Q: The target is a type II toxin-antitoxin system HicB family antitoxin from Levilactobacillus.

Target sequence: MLPSLLVYPVILHKETVGGFSVEVPDIGWTQGDDPADALAMAQDLIGTALAGEDTVPPATPFDQIEVSAPDMKALVSIDLELFCRQHPVMVRKHVSIPDYLNDLGIERGINFSKLLTEALHLRLDA

Starting minibinder: MSDKRRLDVDIYYDERSGSYVVDIRNRGGRIHRIVSRPLLSQEEKKRRFAAIPSLRRFFDVDFRVH

Here is the predicted structure of the unmutated complex.
């Protein structure tokens, strides 16, 4: 049982020009090329909007949403913790290292950020 | 009672791909990107986004059209 999963309703509308408009009543709006892409885009939108937040909008009850053909309604779930790991953002860190290692690293063309990230992945088993 | 979440919405034309792009960025820097397929006008995209009722209640949204 994963109590951290969030579920939001979405509404898919097929556009006359092709593709789908995706309304997420509690979050926003996005688009998709087909129904599978539309649902993936809705999940990504929800994750992006809510990532890093300690509170979230309450979900509109699914039964409250009324649609007429050709529109469709669906439920989209998201694990925000997993989403954040799958979509990291870069942060800046101010670090001190021995000057001789800095000088050698620069001379050898070391990407210090990449090296640090790789070391953290290994150490944190991420 | 909670802090409003910030969303920055940029709507622009990418000349290299020939597509209209909508970038929705949260305050943490994560981006949701829509490449316009189908080609909705910039005003129609803004109108659809702005029509979502919860945006005004739970989000502080800044629209920029380029």
């Amino acid at each position: 049982m994963l109590p951290s999963l969030l579920v939001y309703p979405v509404i898919l509308h097929k556009e006359t020009v092709g593709g789908f408009s995706v309304e997420v009543p509690d979050i926003g709006w996005t688009q998709g090329d087909d129904p599978a892409d539309a649902l993936a885009m809705a999940q990504d939108l929800i994750g992006t909007a809510l990532a890093g937040e300690d509170t979230v909008p309450p979900a509109t009850p699914f039964d409250q949403i009324e649609v007429s053909a050709p529109d469709m309604k669906a439920l989209v779930s998201i694990d925000l913790e997993l989403f954040c790991r799958q979509h990291p953002v870069m942060v800046r860190k101010h670090v001190s290292i021995p000057d001789y290692l800095n000088d050698l690293g620069i001379e050898r063309g070391i990407n210090f950020s990449k090296l640090l990230t790789e070391a953290l992945h290994l150490r944190l088993d991420a | 009672m909670s802090d409003k979440r910030r969303l920055d919405v940029d709507i622009y034309y990418d000349e290299r791909s020939g597509s209209y792009v909508v970038d929705i960025r949260n305050r943490g820097g994560r981006i949701h990107r829509i490449v316009s397929r189908p080609l909705l006008s910039q005003e129609e995209k803004k109108r659809r986004f702005a029509a979502i009722p919860s945006l005004r209640r739970f989000f502080d949204v800044d629209f920029r059209v380029h």

A: All structures and outcomes discussed here are computed, not measured.

Q: Binder helix residue K45 touches target W29, and loop residue F59 touches target I27, A49, L50 and P57. Is K45→N/F59→L predicted to outperform the starting design?

A: No, it underperforms badly and has no reliable pose. Both side chains shrink, which may cost hydrophobic packing, but their effects cannot be separated.

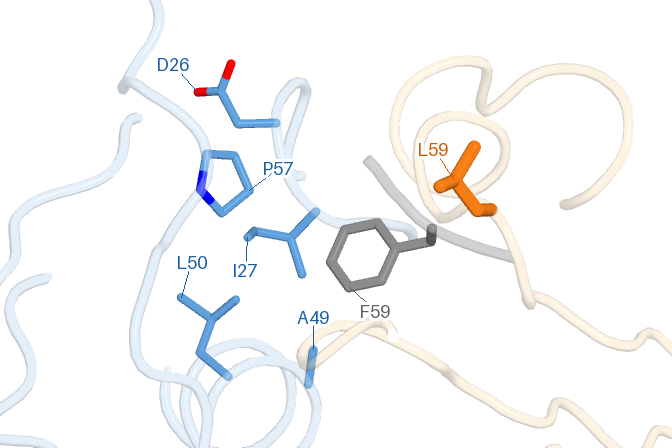
F59→L near target I27, A49, L50 and P57, with the old side chain gray, the new one orange and target residues blue. Each close-up shows one of several predicted models, with close polar atoms joined by dashes; some don't hold up in repeat predictions, and the text doesn't count them.

Q: Binder loop residue R27 forms a salt bridge with target E53. Is predicted binding better, worse or the same with R27→I?

A: Far worse, with no dependable placement. Isoleucine cannot pair with glutamate, so that charge pairing probably matters.

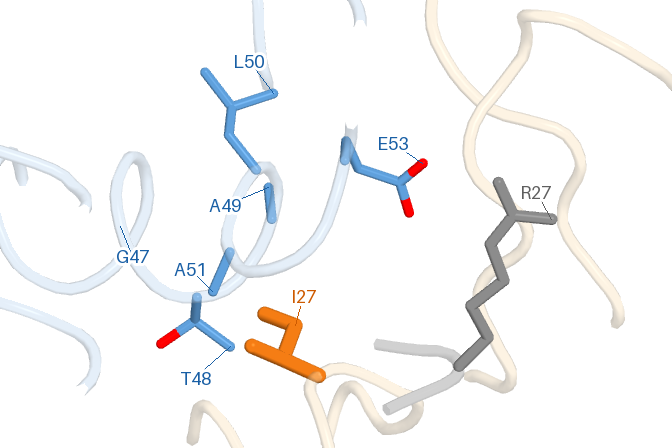
R27→I beside target A51 and E53.

Q: Binder strand residue R30 touches target A51, C84 and V89 and hydrogen-bonds to H87's backbone. Loop residue P38 meets target E15 and V17. Does R30→V/P38→Y weaken or strengthen the modelled association?

A: It weakens it greatly, leaving the pose uncertain. Valine lacks arginine's reach and side-chain donors, a plausible cause, though the bulky tyrosine may contribute.

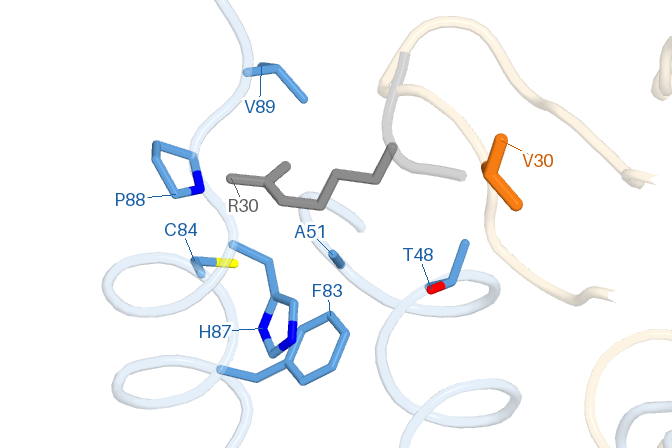
R30→V among target A51, C84, H87 and V89.

Q: Does K45→L, at the binder helix position facing target W29, make the predicted association less stable?

A: No, it becomes more stable, making this variant the current lead. Leucine still rests on W29, and an uncharged, hydrophobic side chain probably suits that ring better than lysine or the earlier asparagine.

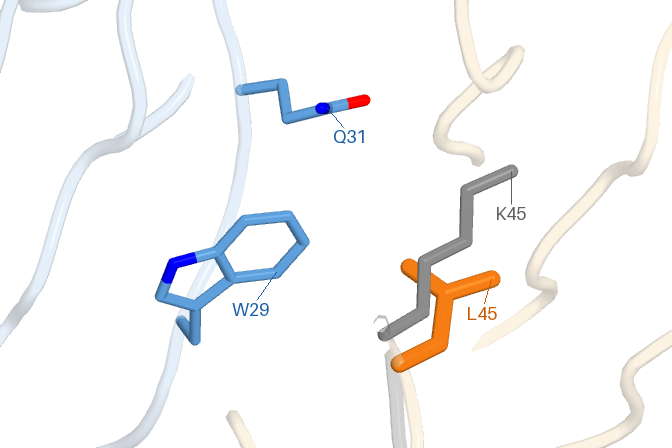
K45→L beside target W29 and Q31.

Q: Binder strand residue H32 hydrogen-bonds to target T30, D44 and the L45 backbone, and touches M41 and T48. Loop residue L39 meets target V17. Is H32→N/L39→F expected to bind more tightly than the current lead?

A: No, much less tightly, and no clear pose emerges. Asparagine may be too short to maintain histidine's network, although L39→F could share the blame.

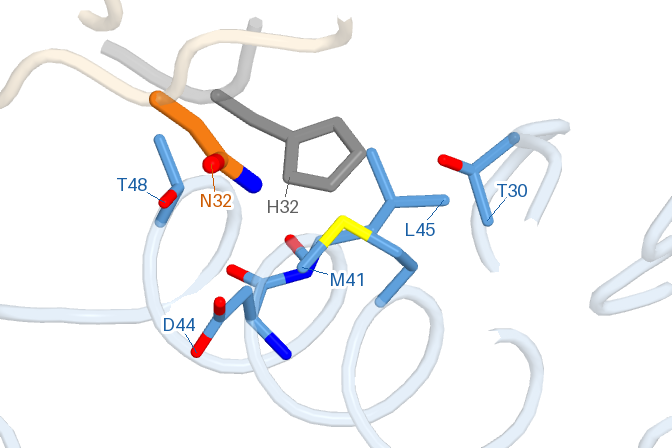
H32→N among target T30, M41, D44, L45 and T48.

Q: Binder strand residue N26 hydrogen-bonds to the target backbone at T48 and A51. Following N26→E, how does predicted binding compare?

A: It is far worse than the current lead's, with no trustworthy pose. Glutamate is longer and cannot donate hydrogen bonds as the amide does, which likely explains the loss.

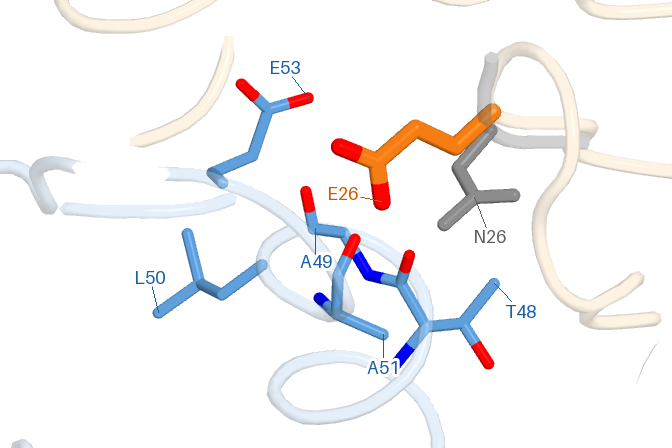
N26→E near target T48, A51 and E53.

Q: Binder loop residue F58 lies against target P57 and P58. Is it correct that F58→L outperforms the current lead in the predictions?

A: No, it underperforms. Leucine keeps only P57. Binder R5 gains a salt bridge to target E53, but binder L7 loses target A49, and binder F59 loses target I27 and P57, suggesting that the surrounding packing loosens.

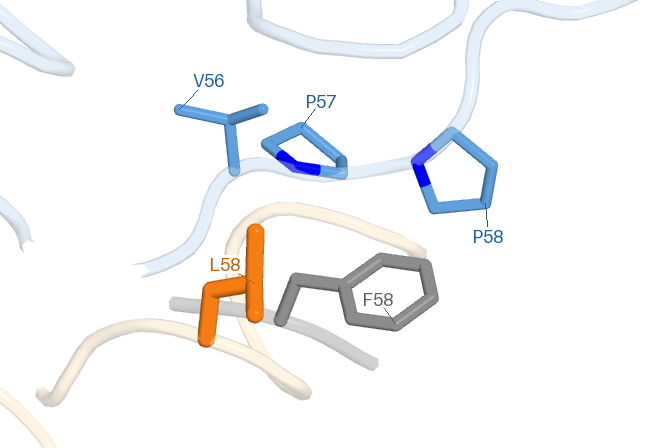
F58→L beside target V56, P57 and P58.

Q: In the current lead, loop residue P38 has no consistent target contact, while L39 touches target V17. Is P38→Q/L39→N predicted to be better, worse or the same?

A: Better, and both mutations carry forward. Q38 touches target E15 and V17 and hydrogen-bonds to Q31 and the G18 backbone. N39 has no steady partner, and binder F59 loses target P57. The new hydrogen bonds may outweigh those losses, though neither mutation is tested alone.

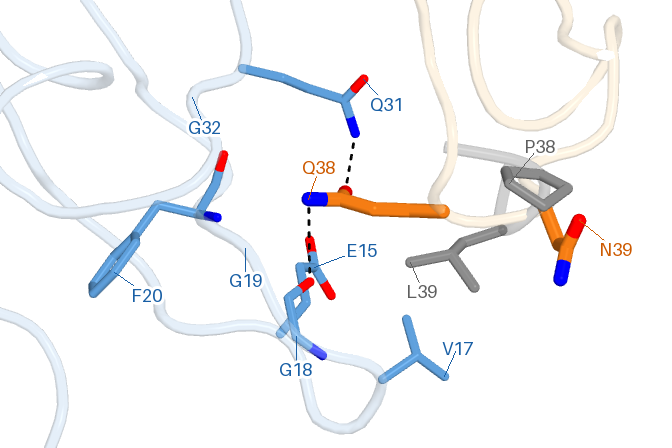
P38→Q/L39→N near target E15, V17, G18 and Q31.

Q: Binder R30 now hydrogen-bonds to the target backbone at C84 and H87, and helix residue F49 touches target W29. Does R30→T/F49→Y weaken or strengthen the computed association?

A: It weakens it sharply, with no settled pose. Threonine probably cannot reach those backbone groups, and tyrosine's hydroxyl may also be unwelcome near W29.

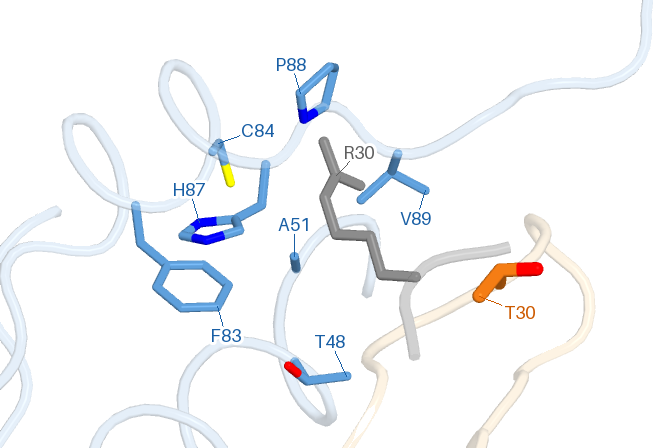
R30→T near target C84, H87 and V89.

Q: Binder R30 retains those bonds in the current lead, while F58 touches target V56 and P57. Does R30→Y/F58→R make the modelled association less stable?

A: Yes, less stable. Y30 touches target T48, A51, F83, C84, H87 and V89 but makes neither backbone bond. R58 meets target P57 and P58, while binder L7 and F59 lose target A49 and L50, respectively. Broader packing may not replace arginine's hydrogen bonds, though either mutation could be responsible.

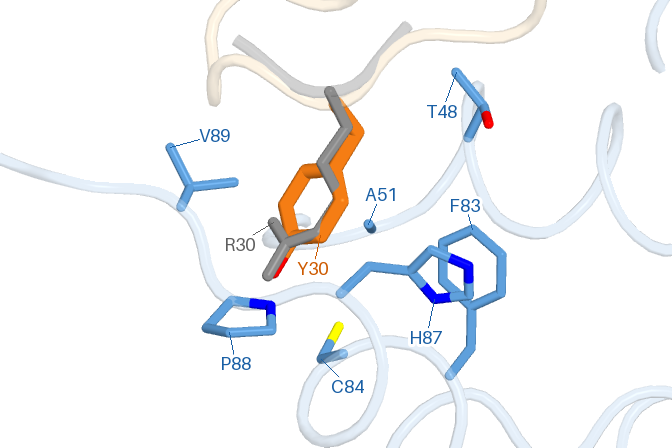
R30→Y among target T48, A51, F83, C84, H87 and V89.

Q: Binder strand residue I31 only grazes target D44 and T48, and F58 rests on target V56 and P57. Is I31→L/F58→N predicted to bind more tightly?

A: Yes, and it becomes the current lead. L31 remains peripheral, while N58 keeps target P57 and hydrogen-bonds to D26's backbone. Binder R5 gains target V56 and P57, and binder I24 gains target L45, though binder S54 loses its packing against D26. The new bond, which leucine at 58 cannot offer, may help, but I31→L could contribute too.

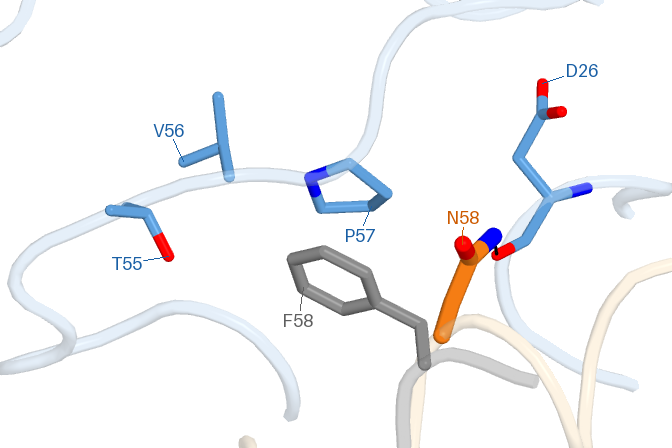
F58→N beside target D26, V56 and P57.

Q: Binder strand residue G29 brushes target V89, while R30 touches target A51, C84 and V89 and bonds to H87's backbone. Following G29→E/R30→P, how does expected binding compare?

A: It is far worse, and the binder has no convincing placement. Proline removes arginine's donors and may distort the strand, while glutamate may crowd glycine's space.

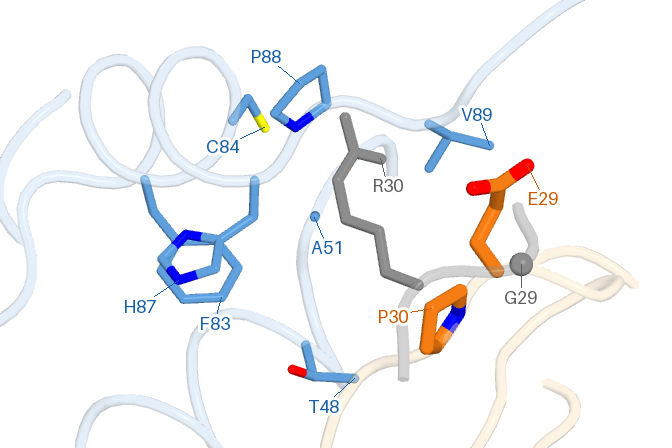
G29→E/R30→P near target C84, H87 and V89.

Q: Binder loop residue R5 hydrogen-bonds to target T55 and touches E53, V56 and P57. Another loop residue, P53, meets target P25. Is R5→L/P53→I predicted to outperform the current lead?

A: No, it falls far short. L5 keeps only target E53, I53 has no lasting contact, and binder S54 loses its backbone bond to target P25. Both loops seem to lose anchoring, so the cost may be shared.

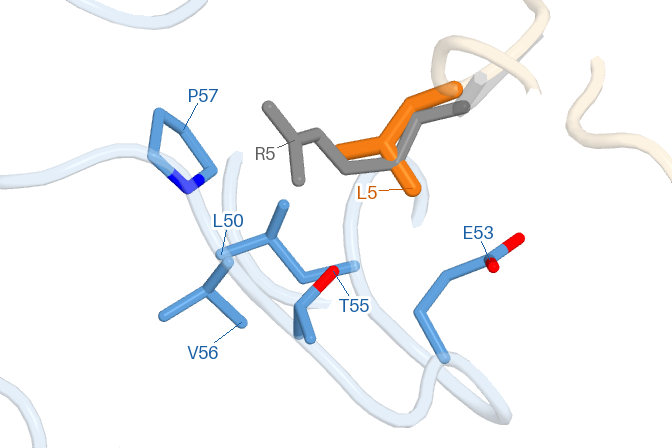
R5→L near target E53, T55, V56 and P57.

Q: Binder H32 bonds to target T30, D44 and L45. Helix residue R48 forms a salt bridge with target E15, hydrogen-bonds to S21 and touches W29. Is computed binding better, worse or the same with H32→R/R48→V?

A: Far worse, with the pose unresolved. Arginine may not fit histidine's site, and valine cannot reproduce R48's polar contacts. Either might suffice.

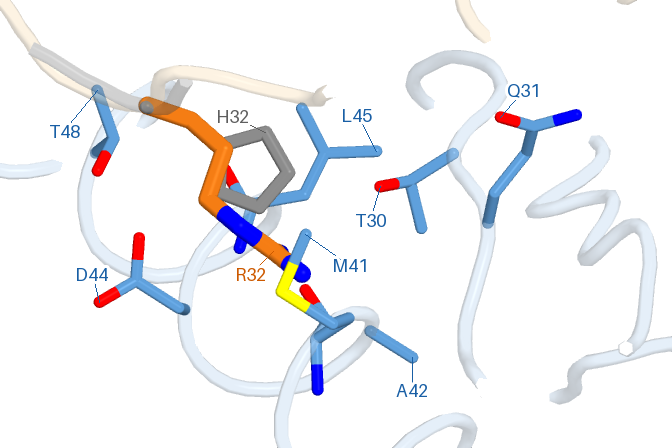
H32→R among target T30, M41, D44, L45 and T48.

Q: Binder loop residue I52 touches target E23, P25, G28 and W29. Does I52→Y weaken or strengthen the predicted association?

A: It weakens it. Tyrosine adds a hydrogen bond to target E23 but loses P25, as does binder P53. Binder S54 regains target D26 and trades its backbone-to-backbone bond with P25 for a side-chain one, while binder I24 loses target L45. The larger ring probably shifts the loop at a cost the new bonds cannot repay.

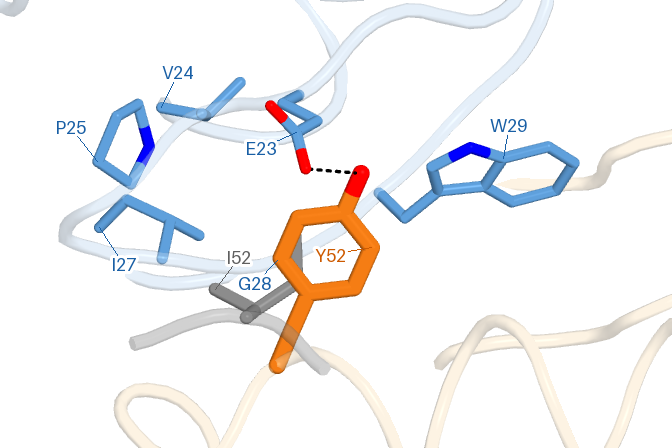
I52→Y beside target E23, P25, G28 and W29.

Q: On one binder strand, I24 touches target L45 and N26 bonds to the target backbone at T48 and A51. Does I24→M/N26→H make the modelled association less stable?

A: Yes, much less, with no reliable pose. Together with N26→E, this suggests that asparagine's geometry matters, although methionine's part is unknown.

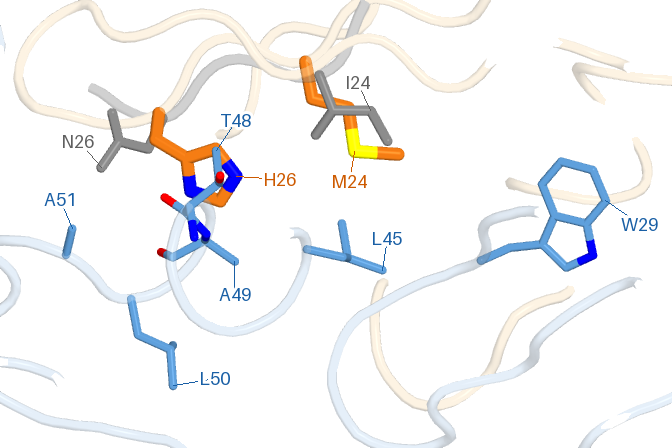
I24→M/N26→H near target L45, T48 and A51.

Q: Which design is best overall?

A: The one carrying I31→L/P38→Q/L39→N/K45→L/F58→N. It is predicted to bind far better than the start, with a confidently modelled interface.

Final sequence: MSDKRRLDVDIYYDERSGSYVVDIRNRGGRLHRIVSRQNLSQEELKRRFAAIPSLRRNFDVDFRVH

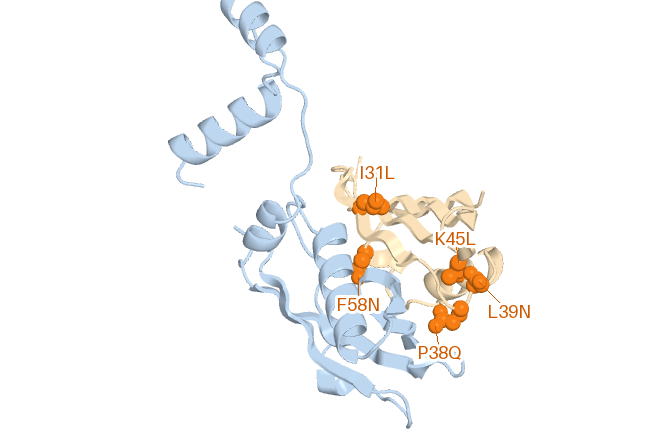
The final complex, with the target pale blue, the binder pale orange and side chains that differ from the start as orange spheres.

Q: What does this target want from a binder?

A: The predictions favor hydrophobic packing around target W29 from binder I34, L40, L45, F49 and I52, with leucine at 45 the only individually demonstrated gain. Binder F59 covers another hydrophobic patch, at target I27, A49 and L50.

They also favor well-placed polar groups on the binder: asparagine at 26 for the target backbone and arginine at 27 for target E53. Paired mutations suggest, less directly, keeping binder R5, R30, H32 and R48 for their hydrogen bonds and using amides at 38 and 58 to reach the target backbone. They disfavor removing those polar anchors, putting tyrosine at 52, or simply shrinking phenylalanine at 58 to leucine.